# Nanobody against an SsgA family regulator: the interface, position by position

## The surface being covered

The binder covers a greasy patch on the target, formed mostly by helices and ringed by charged and polar side chains, with a loop near the target's C-terminal end along one edge. The target is an SsgA family sporulation/cell division regulator from Streptosporangiaceae, and the sequence used may be only one domain of it. The binder is a nanobody. Everything reported here, structures and binding effects alike, was computed by a model and not measured at the bench.

Target sequence: MSNREITKGITLWPTDRPDYPLAAVLSYRVSDPYAVRLAFVQGRKETVVYGFARMLLAAGLLDRAGQGDVTVAPHEEVDDYLVLTVTPEHGYPFALYAQREAVQDFLDRAFGLVPLGREYEHLDVNAAITALLREVAP

Starting nanobody: EVQLVESGGGLVQAGGSLRLFCAASGFTFSSYWMAWLRQAPGKRREWVALIDDDGNAAYADSVKDRFTISRDNAKNTVSLQMNSLKPEDTAIYFCARIGRYRGNLWGQGTQVTVSS

Modelled complex:
């Protein structure tokens, strides 16, 4: 039970080609309590995965957040949508519409597993202790 | 009528403390996540603190351990206790309700000025 996980299938619409929706999965694991994953899916295979801060996603519900390969912002005109921008390692930023409610539902469930501000309680202390003991072994 | 009204802003010397309040009306306050954000002159608005409907809170790194968000569901208020204030905390502070289906609800903001 140490690796509980929340997943949410979501549809994303490229802002330049909204008639070609993409399938994706948001996921959150208790064992990695500060991070979420966004995986693009074709068939049953994950093709591209972005990892980023859980709080980036939550802050993006309020106002534009992120400066790295993922940003999240409310849509400027349509209240029930967010704009997610992902930047591939060797490509241009790619902007996508996401439904606000789908992201909020995912975060509600993720915060249900590890409440806001209590992520530190789920760090892998045993791995850290083991690494430290190795350095001081007789 | 649905609204958020901030109060408690003002001028304070560096190292001082200030408590902001946000009064909510016109909606079921206890079931919403609430937040404080701020906008300094010439900068983008940034989130400061977030509190969920159960009272769990998170903070931006820049204010962690100095600011405390809290809510009083009986009085329909959210507050922000700001300690050890710095000149870089000077900003307009906004109360926000995080929208689940529709967009966010914002107050008009209250000015906080921290002098050295």
């Amino acid at each position: 039970m140490s690796n509980r996980e929340i997943t949410k299938g979501i549809t994303l619409w490229p802002t330049d080609r909204p008639d070609y929706p993409l399938a994706a999965v948001l996921s959150y694991r208790v064992s990695d309590p500060y991070a979420v994953r966004l995986a693009f899916v074709q068939g049953r295979k994950e093709t591209v995965v972005y990892g980023f801060a859980r709080m980036l996603l939550a802050a993006g519900l309020l106002d534009r957040a992120g400066q790295g390969d993922v940003t999240v912002a409310p849509h400027e005109e349509v209240d029930d949508y967010l704009v997610l921008t992902v930047t591939p390692e060797h490509g241009y930023p790619f902007a996508l519409y996401a439904q606000r409610e789908a992201v909020q539902d995912f975060l509600d469930r993720a915060f249900g597993l590890v409440p806001l501000g209590r992520e530190y309680e789920h760090l892998d202390v045993n791995a850290a202790i083991t690494a430290l003991l190795r350095e001081v072994a007789p | 009528e649905v609204q958020l009204v901030e109060s408690g802003g003002g001028l304070v010397q560096a190292g001082g403390s200030l408590r902001l309040f946000c009064a909510a009306s016109g909606f079921t306050f206890s079931s919403y996540w609430m937040a404080w954000l701020r906008q300094a002159p010439g900068k983008r608005r940034e989130w400061v603190a977030l509190i969920d409907d159960d009272g769990n809170a998170a903070y931006a790194d820049s204010v962690k351990d100095r600011f405390t968000i809290s809510r009083d569901n009986a009085k329909n208020t959210v507050s922000l206790q700001m300690n050890s204030l710095k000149p870089e905390d000077t900003a307009i502070y906004f109360c926000a309700r995080i929208g689940r289906y529709r967009g966010n609800l914002w107050g008009q903001g209250t000015q906080v000025t921290v002098s050295s």

Residues are numbered sequentially along each chain, not by an antibody scheme.

In the modelled starting complex, the binder's Trp33, Leu37, Trp47 and Ile98 covered the target's Phe111, Leu62, Met55, Ala59 and Leu61. Binder Leu50, Asn56 and Ala58 lay against the target's Pro115–Leu116 loop, with Ala58 also reaching Met55. Around this core, binder Arg45 formed a salt bridge with target Asp63, and binder Arg100 formed salt bridges with target Asp105 and Asp108. Binder Asn104 hydrogen-bonded to the backbone of target Leu61 and Leu62, and to target Arg100.

## The third loop, over Leu61, Leu62 and Arg100 of the target

The first design combined two substitutions, isoleucine 98 to valine and glycine 99 to alanine. In silico, the pair should lower affinity for the target relative to the starting design, so neither was kept. Val98 still covered target Leu61 and Leu62, but position 99 exchanged its backbone hydrogen bond to target Arg100 for side-chain packing. Asn104 also lost its bond to that arginine. The lost polar contacts may explain the drop, though the two changes cannot be separated.

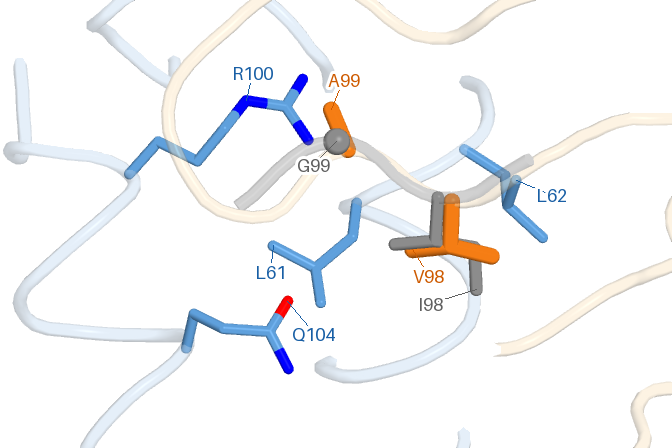
Isoleucine 98 to valine and glycine 99 to alanine on the binder (old side chains gray, new ones orange), with target Leu61, Leu62, Arg100 and Gln104 in blue. Throughout, dashed lines are the polar contacts of just the one model drawn; the text goes by what most predictions agree on, which may be fewer bonds.

Next came arginine 100 to leucine with asparagine 104 to leucine, again on the starting design. The variant behaved as a severely compromised binder in the prediction, and was dropped. Arg100 had bridged target Asp105 and Asp108, and Asn104 had bonded to the Leu61–Leu62 backbone and target Arg100. The model found no credible placement for the double variant. Probably leucine, having no charge or polar group, could not replace those contacts.

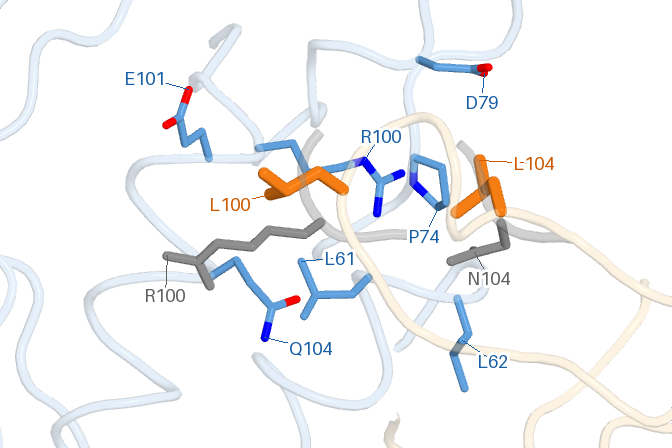
Asparagine 104 to leucine and arginine 100 to leucine, with target Leu61, Leu62, Pro74, Asp79, Arg100, Glu101 and Gln104.

Another design paired phenylalanine 29 to leucine, in the first loop, with arginine 102 to glutamine, in the third. After these substitutions, the binder was predicted to hold the target more tightly than the starting design did, and both were carried forward. Residue 29 had no steady target contact before or after, while residue 102 only grazed target Asp79 and Arg100. Removing a positive charge near the target's arginine may have helped. Elsewhere, Leu50 gained packing on Met55 and Trp106 on Asp63, while Ala35 lost its contact with Leu62.

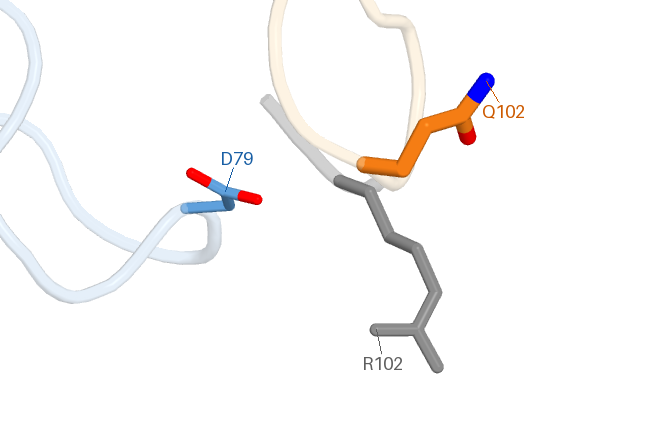
Arginine 102 to glutamine on the binder, beside target Asp79.

Isoleucine 98 to leucine was then tried alone. Following it, the modelled complex showed improved binding, and Leu98 joined the best design so far. Both side chains packed on target Leu61 and Leu62, so the gain perhaps reflects a better fit by a side chain of equal size but different shape. Binder Arg44 also gained packing on target Arg64, while Leu50 lost Met55.

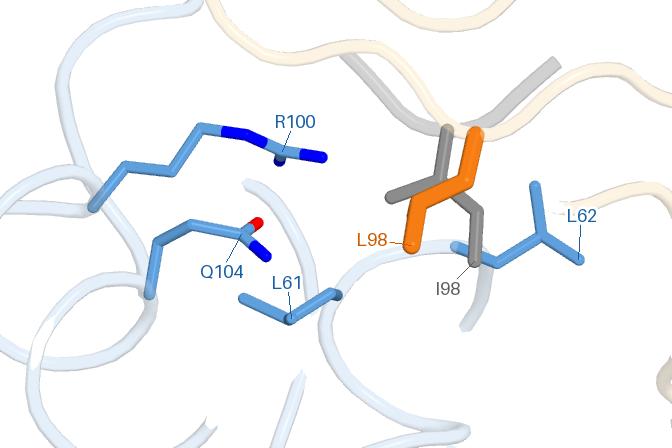
Isoleucine 98 to leucine, with target Leu61, Leu62, Arg100 and Gln104.

The following design changed alanine 96 to glycine. On this substitution, predicted binding suffered, and Ala96 stayed. The alanine had made only light contact with target Leu62, and glycine made none that held steady. Losing even a small nonpolar side chain may matter here, although Ala35 regained packing on the same leucine.

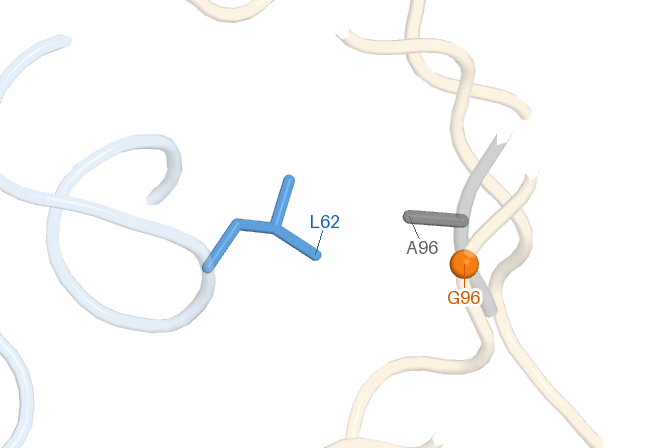
Alanine 96 to glycine, with target Leu62.

## The second loop, beside Met55 and Leu116 of the target

Alanine 57 to glycine moved attention to the second loop. Once it was made, the binder was expected to grip the target more loosely than the best design so far, and it was not adopted. Residue 57 brushed target Leu116 and Gly117 before and after, so the contacts do not explain the loss.

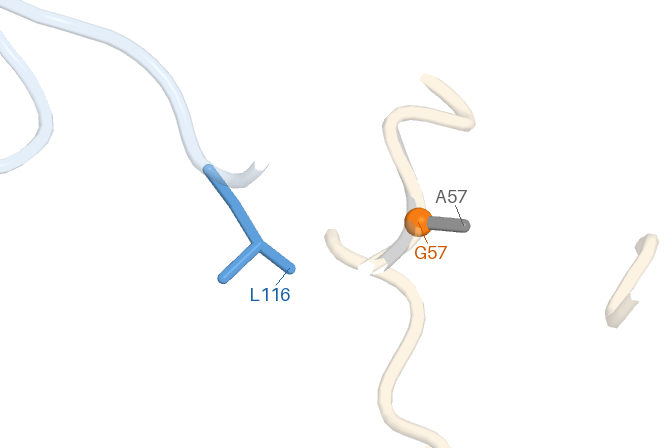
Alanine 57 to glycine, with target Leu116.

One design joined aspartate 52 to valine, in the second loop, with arginine 100 to aspartate, in the third. In silico, the pair should greatly lower affinity for the target, and the best design so far stood. Asp52 had touched target Leu116 lightly, whereas Arg100 had held a salt bridge with target Asp108. The complex no longer had a trustworthy modelled arrangement. A negative charge facing Asp108 would be expected to repel it, but the part played by Val52 is unknown.

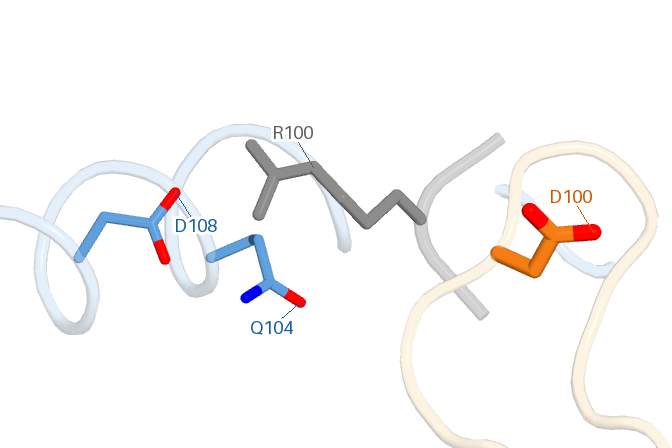
Arginine 100 to aspartate, laid onto the earlier design's pose, with target Gln104 and Asp108.

Aspartate 52 to arginine tested that position alone. The variant behaved as a badly compromised binder in the prediction, and Asp52 was retained. A light touch on target Leu116 gave way to a complex the model could not place reliably. Arginine's much greater size, its reversed charge, or both may be unsuited to this spot.

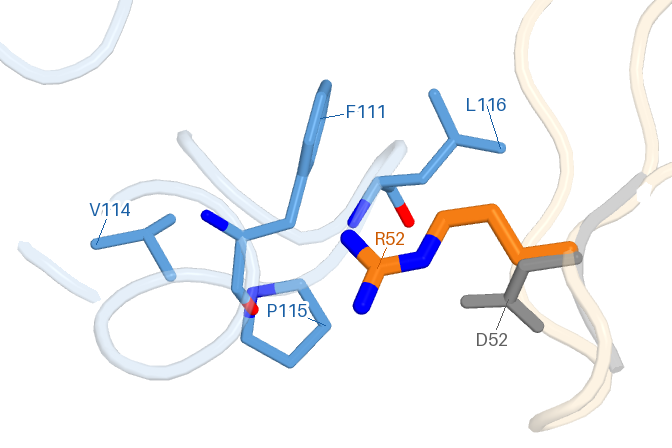
Aspartate 52 to arginine, laid onto the earlier design's pose, with target Phe111, Val114, Pro115 and Leu116.

Two neighbors changed together in the next design: leucine 50 to phenylalanine and isoleucine 51 to asparagine. After these substitutions, the binder was predicted to hold the target more tightly than the best design so far, and both were carried forward. Leu50 had packed on target Leu116; Phe50 instead covered Met55, Ala59 and Leu62, plausibly because its larger aromatic ring offers more nonpolar surface. Residue 51 gave up a faint contact with Leu116, which Asp52 now packed against. Hydrogen bonds from Gly103's backbone to Asp79 and from Asn104 to the Leu62 backbone were lost.

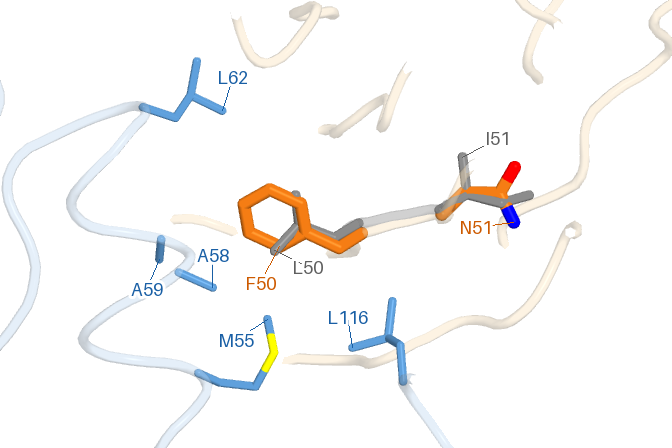
Leucine 50 to phenylalanine and isoleucine 51 to asparagine, with target Met55, Ala58, Ala59, Leu62 and Leu116.

Aspartate 52 to leucine was next combined with asparagine 104 to serine. Following the pair, the modelled complex showed impaired binding, and neither was kept. Leu52 packed on target Phe111 as well as Leu116, but Ser104 merely skimmed Leu61 and Leu62, without asparagine's hydrogen bonds to the Leu61 backbone and target Arg100. Serine's shorter side chain may be to blame, though Leu52 is not cleared.

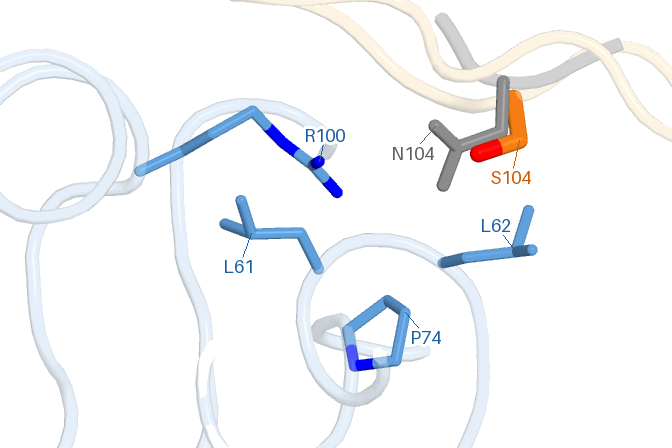
Asparagine 104 to serine, with target Leu61, Leu62, Pro74 and Arg100.

Phenylalanine 50 to aspartate was made along with alanine 57 to leucine. On this pair, predicted binding suffered heavily, and Phe50 and Ala57 remained. Phe50 had covered Met55, Ala59 and Leu62, while Ala57 had only brushed Leu116 and Gly117. No dependable arrangement emerged for the variant. A charged side chain is a poor match for that nonpolar patch, but Leu57 may have contributed.

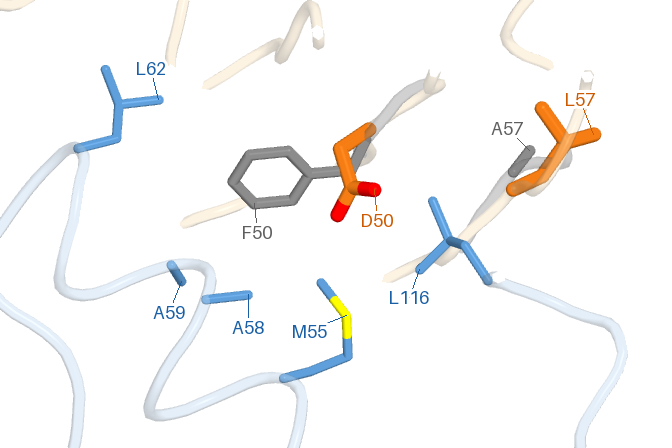
Phenylalanine 50 to aspartate and alanine 57 to leucine, laid onto the earlier design's pose, with target Met55, Ala58, Ala59, Leu62 and Leu116.

Alanine 57 to leucine returned with a different partner, leucine 98 to valine. Once both were made, the binder was expected to grip the target far more loosely than the best design so far, and both were set aside. Each position kept its listed contacts, but Trp33 and Asp52 lost Leu116, and Leu37 lost Leu62. The added bulk at 57 may have disturbed the fit, though the smaller Val98 could share responsibility.

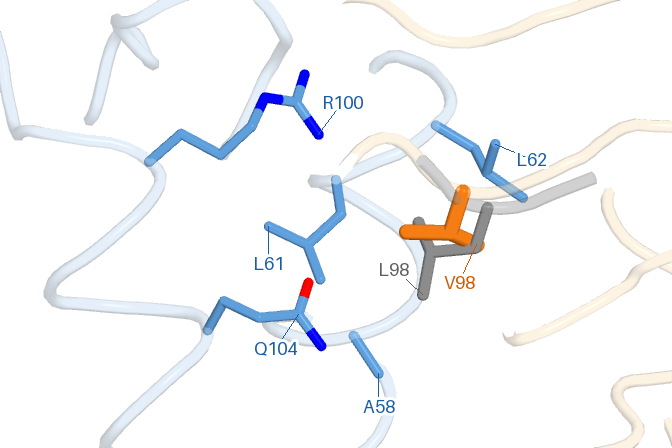
Leucine 98 to valine, with target Ala58, Leu61, Leu62, Arg100 and Gln104.

Phenylalanine 50 to proline was paired with asparagine 104 to serine. In silico, these substitutions should sharply lower affinity for the target, and the best design so far was unchanged. They put at risk both the aromatic cover over Met55, Ala59 and Leu62 and the hydrogen bonds of Asn104. The model gave no arrangement worth interpreting. Proline's smaller, nonaromatic side chain probably covers that patch poorly, but the effects cannot be divided.

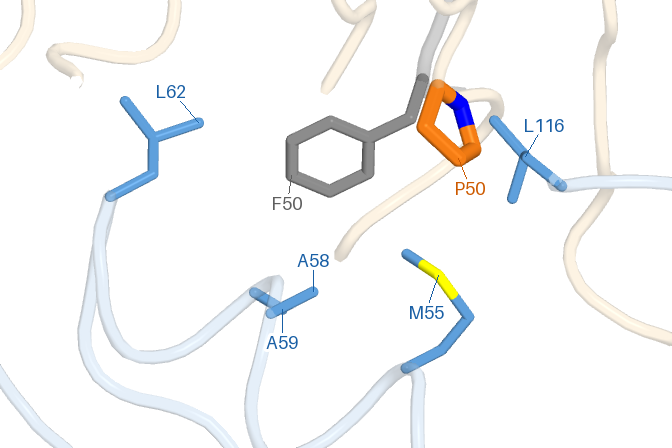
Phenylalanine 50 to proline, with target Met55, Ala58, Ala59, Leu62 and Leu116.

Phenylalanine 50 to leucine came with aspartate 53 to threonine. The variant behaved as a strongly compromised binder in the prediction, and neither substitution was kept. Leu50 packed only on Met55, losing Ala59 and Leu62, which fits its smaller size. Residue 53 had no steady target contact either way, yet its influence was not tested separately.

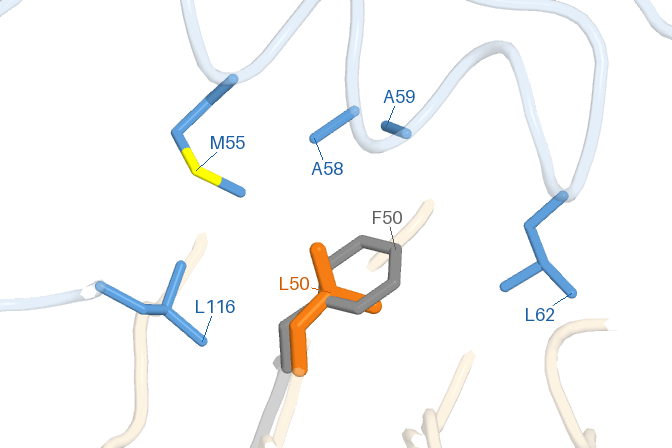
Phenylalanine 50 to leucine, with target Met55, Ala58, Ala59, Leu62 and Leu116.

Aspartate 52 to glutamate kept the charge but lengthened the side chain. After it, the binder was predicted to hold the target more loosely than the best design so far, and Asp52 stayed. Both residues packed on target Leu116, so the contacts do not account for the loss; the extra length may be unwelcome.

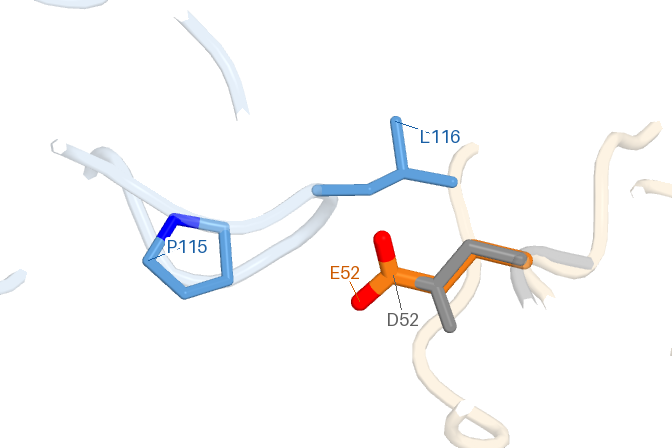
Aspartate 52 to glutamate, with target Pro115 and Leu116.

## Leu98 and Gly99, over the target's helices

Leucine 98 to phenylalanine and glycine 99 to aspartate were made together. Following them, the modelled complex showed severely impaired binding, and both were rejected. Leu98 had packed on Leu61 and Leu62, while Gly99's backbone had bonded to target Arg100 and Gln104. The variant had no reliable modelled placement. Larger side chains at both positions may have crowded the surface, but neither was isolated.

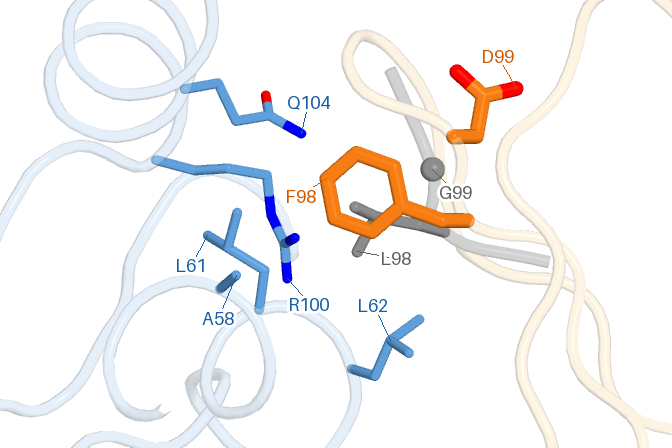
Leucine 98 to phenylalanine and glycine 99 to aspartate, with target Ala58, Leu61, Leu62, Arg100 and Gln104.

## Position 52, against Leu116 of the target

Aspartate 52 to serine removed the charge while keeping the side chain small and polar. On this substitution, predicted binding was essentially unaffected, so the best design so far kept Asp52. Both residues packed on target Leu116, which suggests that the negative charge itself contributes little.

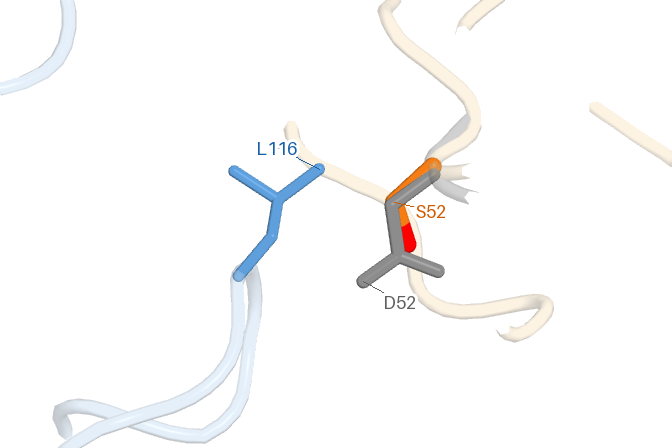
Aspartate 52 to serine, with target Leu116.

## What this target wants from a binder

The overall best design carries Leu29, Phe50, Asn51, Leu98 and Gln102, and is predicted to bind far better than the starting design.

Final nanobody: EVQLVESGGGLVQAGGSLRLFCAASGFTLSSYWMAWLRQAPGKRREWVAFNDDDGNAAYADSVKDRFTISRDNAKNTVSLQMNSLKPEDTAIYFCARLGRYQGNLWGQGTQVTVSS

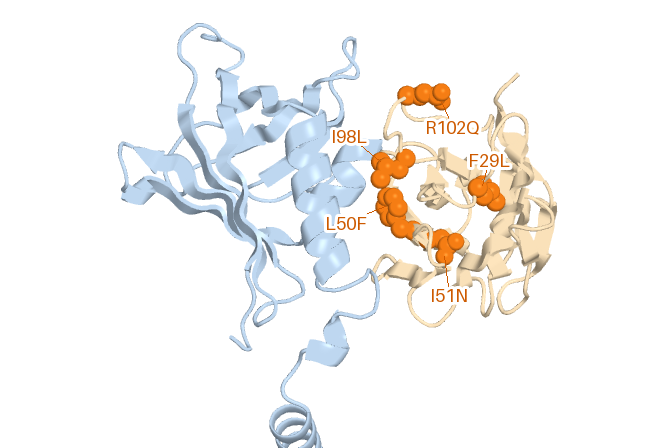
The whole final complex, with the target in pale blue, the binder in pale orange, and side chains that differ from the start as orange spheres.

The predictions favor broad nonpolar cover over Met55, Ala59, Leu61 and Leu62 of the target. At binder position 50, a large aromatic side chain looks best: phenylalanine arrived in a favorable pair, and aspartate, proline and leucine all fared far worse, though each had a companion. Position 98 favors leucine, which beat isoleucine on its own; valine and phenylalanine appeared only in losing pairs. Trp33, Leu37 and Trp47 complete the modelled greasy core but were never varied.

Around that core, polar contacts deserve protection. Arg100 of the binder faces target Asp108, so a positive charge makes sense there. Asn104 hydrogen-bonds to the Leu61 backbone and target Arg100, and neither leucine nor serine served well in its place. Gly99 offers backbone bonds to target Arg100 and Gln104. Substitutions at these three positions were always tested in combination, so their individual importance remains an inference.

Small residues suit the tighter positions. Alanine is favored over glycine at 96 and 57, and leucine at 57 appeared only in strongly unfavorable pairs. At 52, aspartate and serine look interchangeable, while glutamate was worse and arginine much worse. The predictions therefore advise against bulk at 52 and 57, charge at 50, and loss of the polar groups at 100 and 104.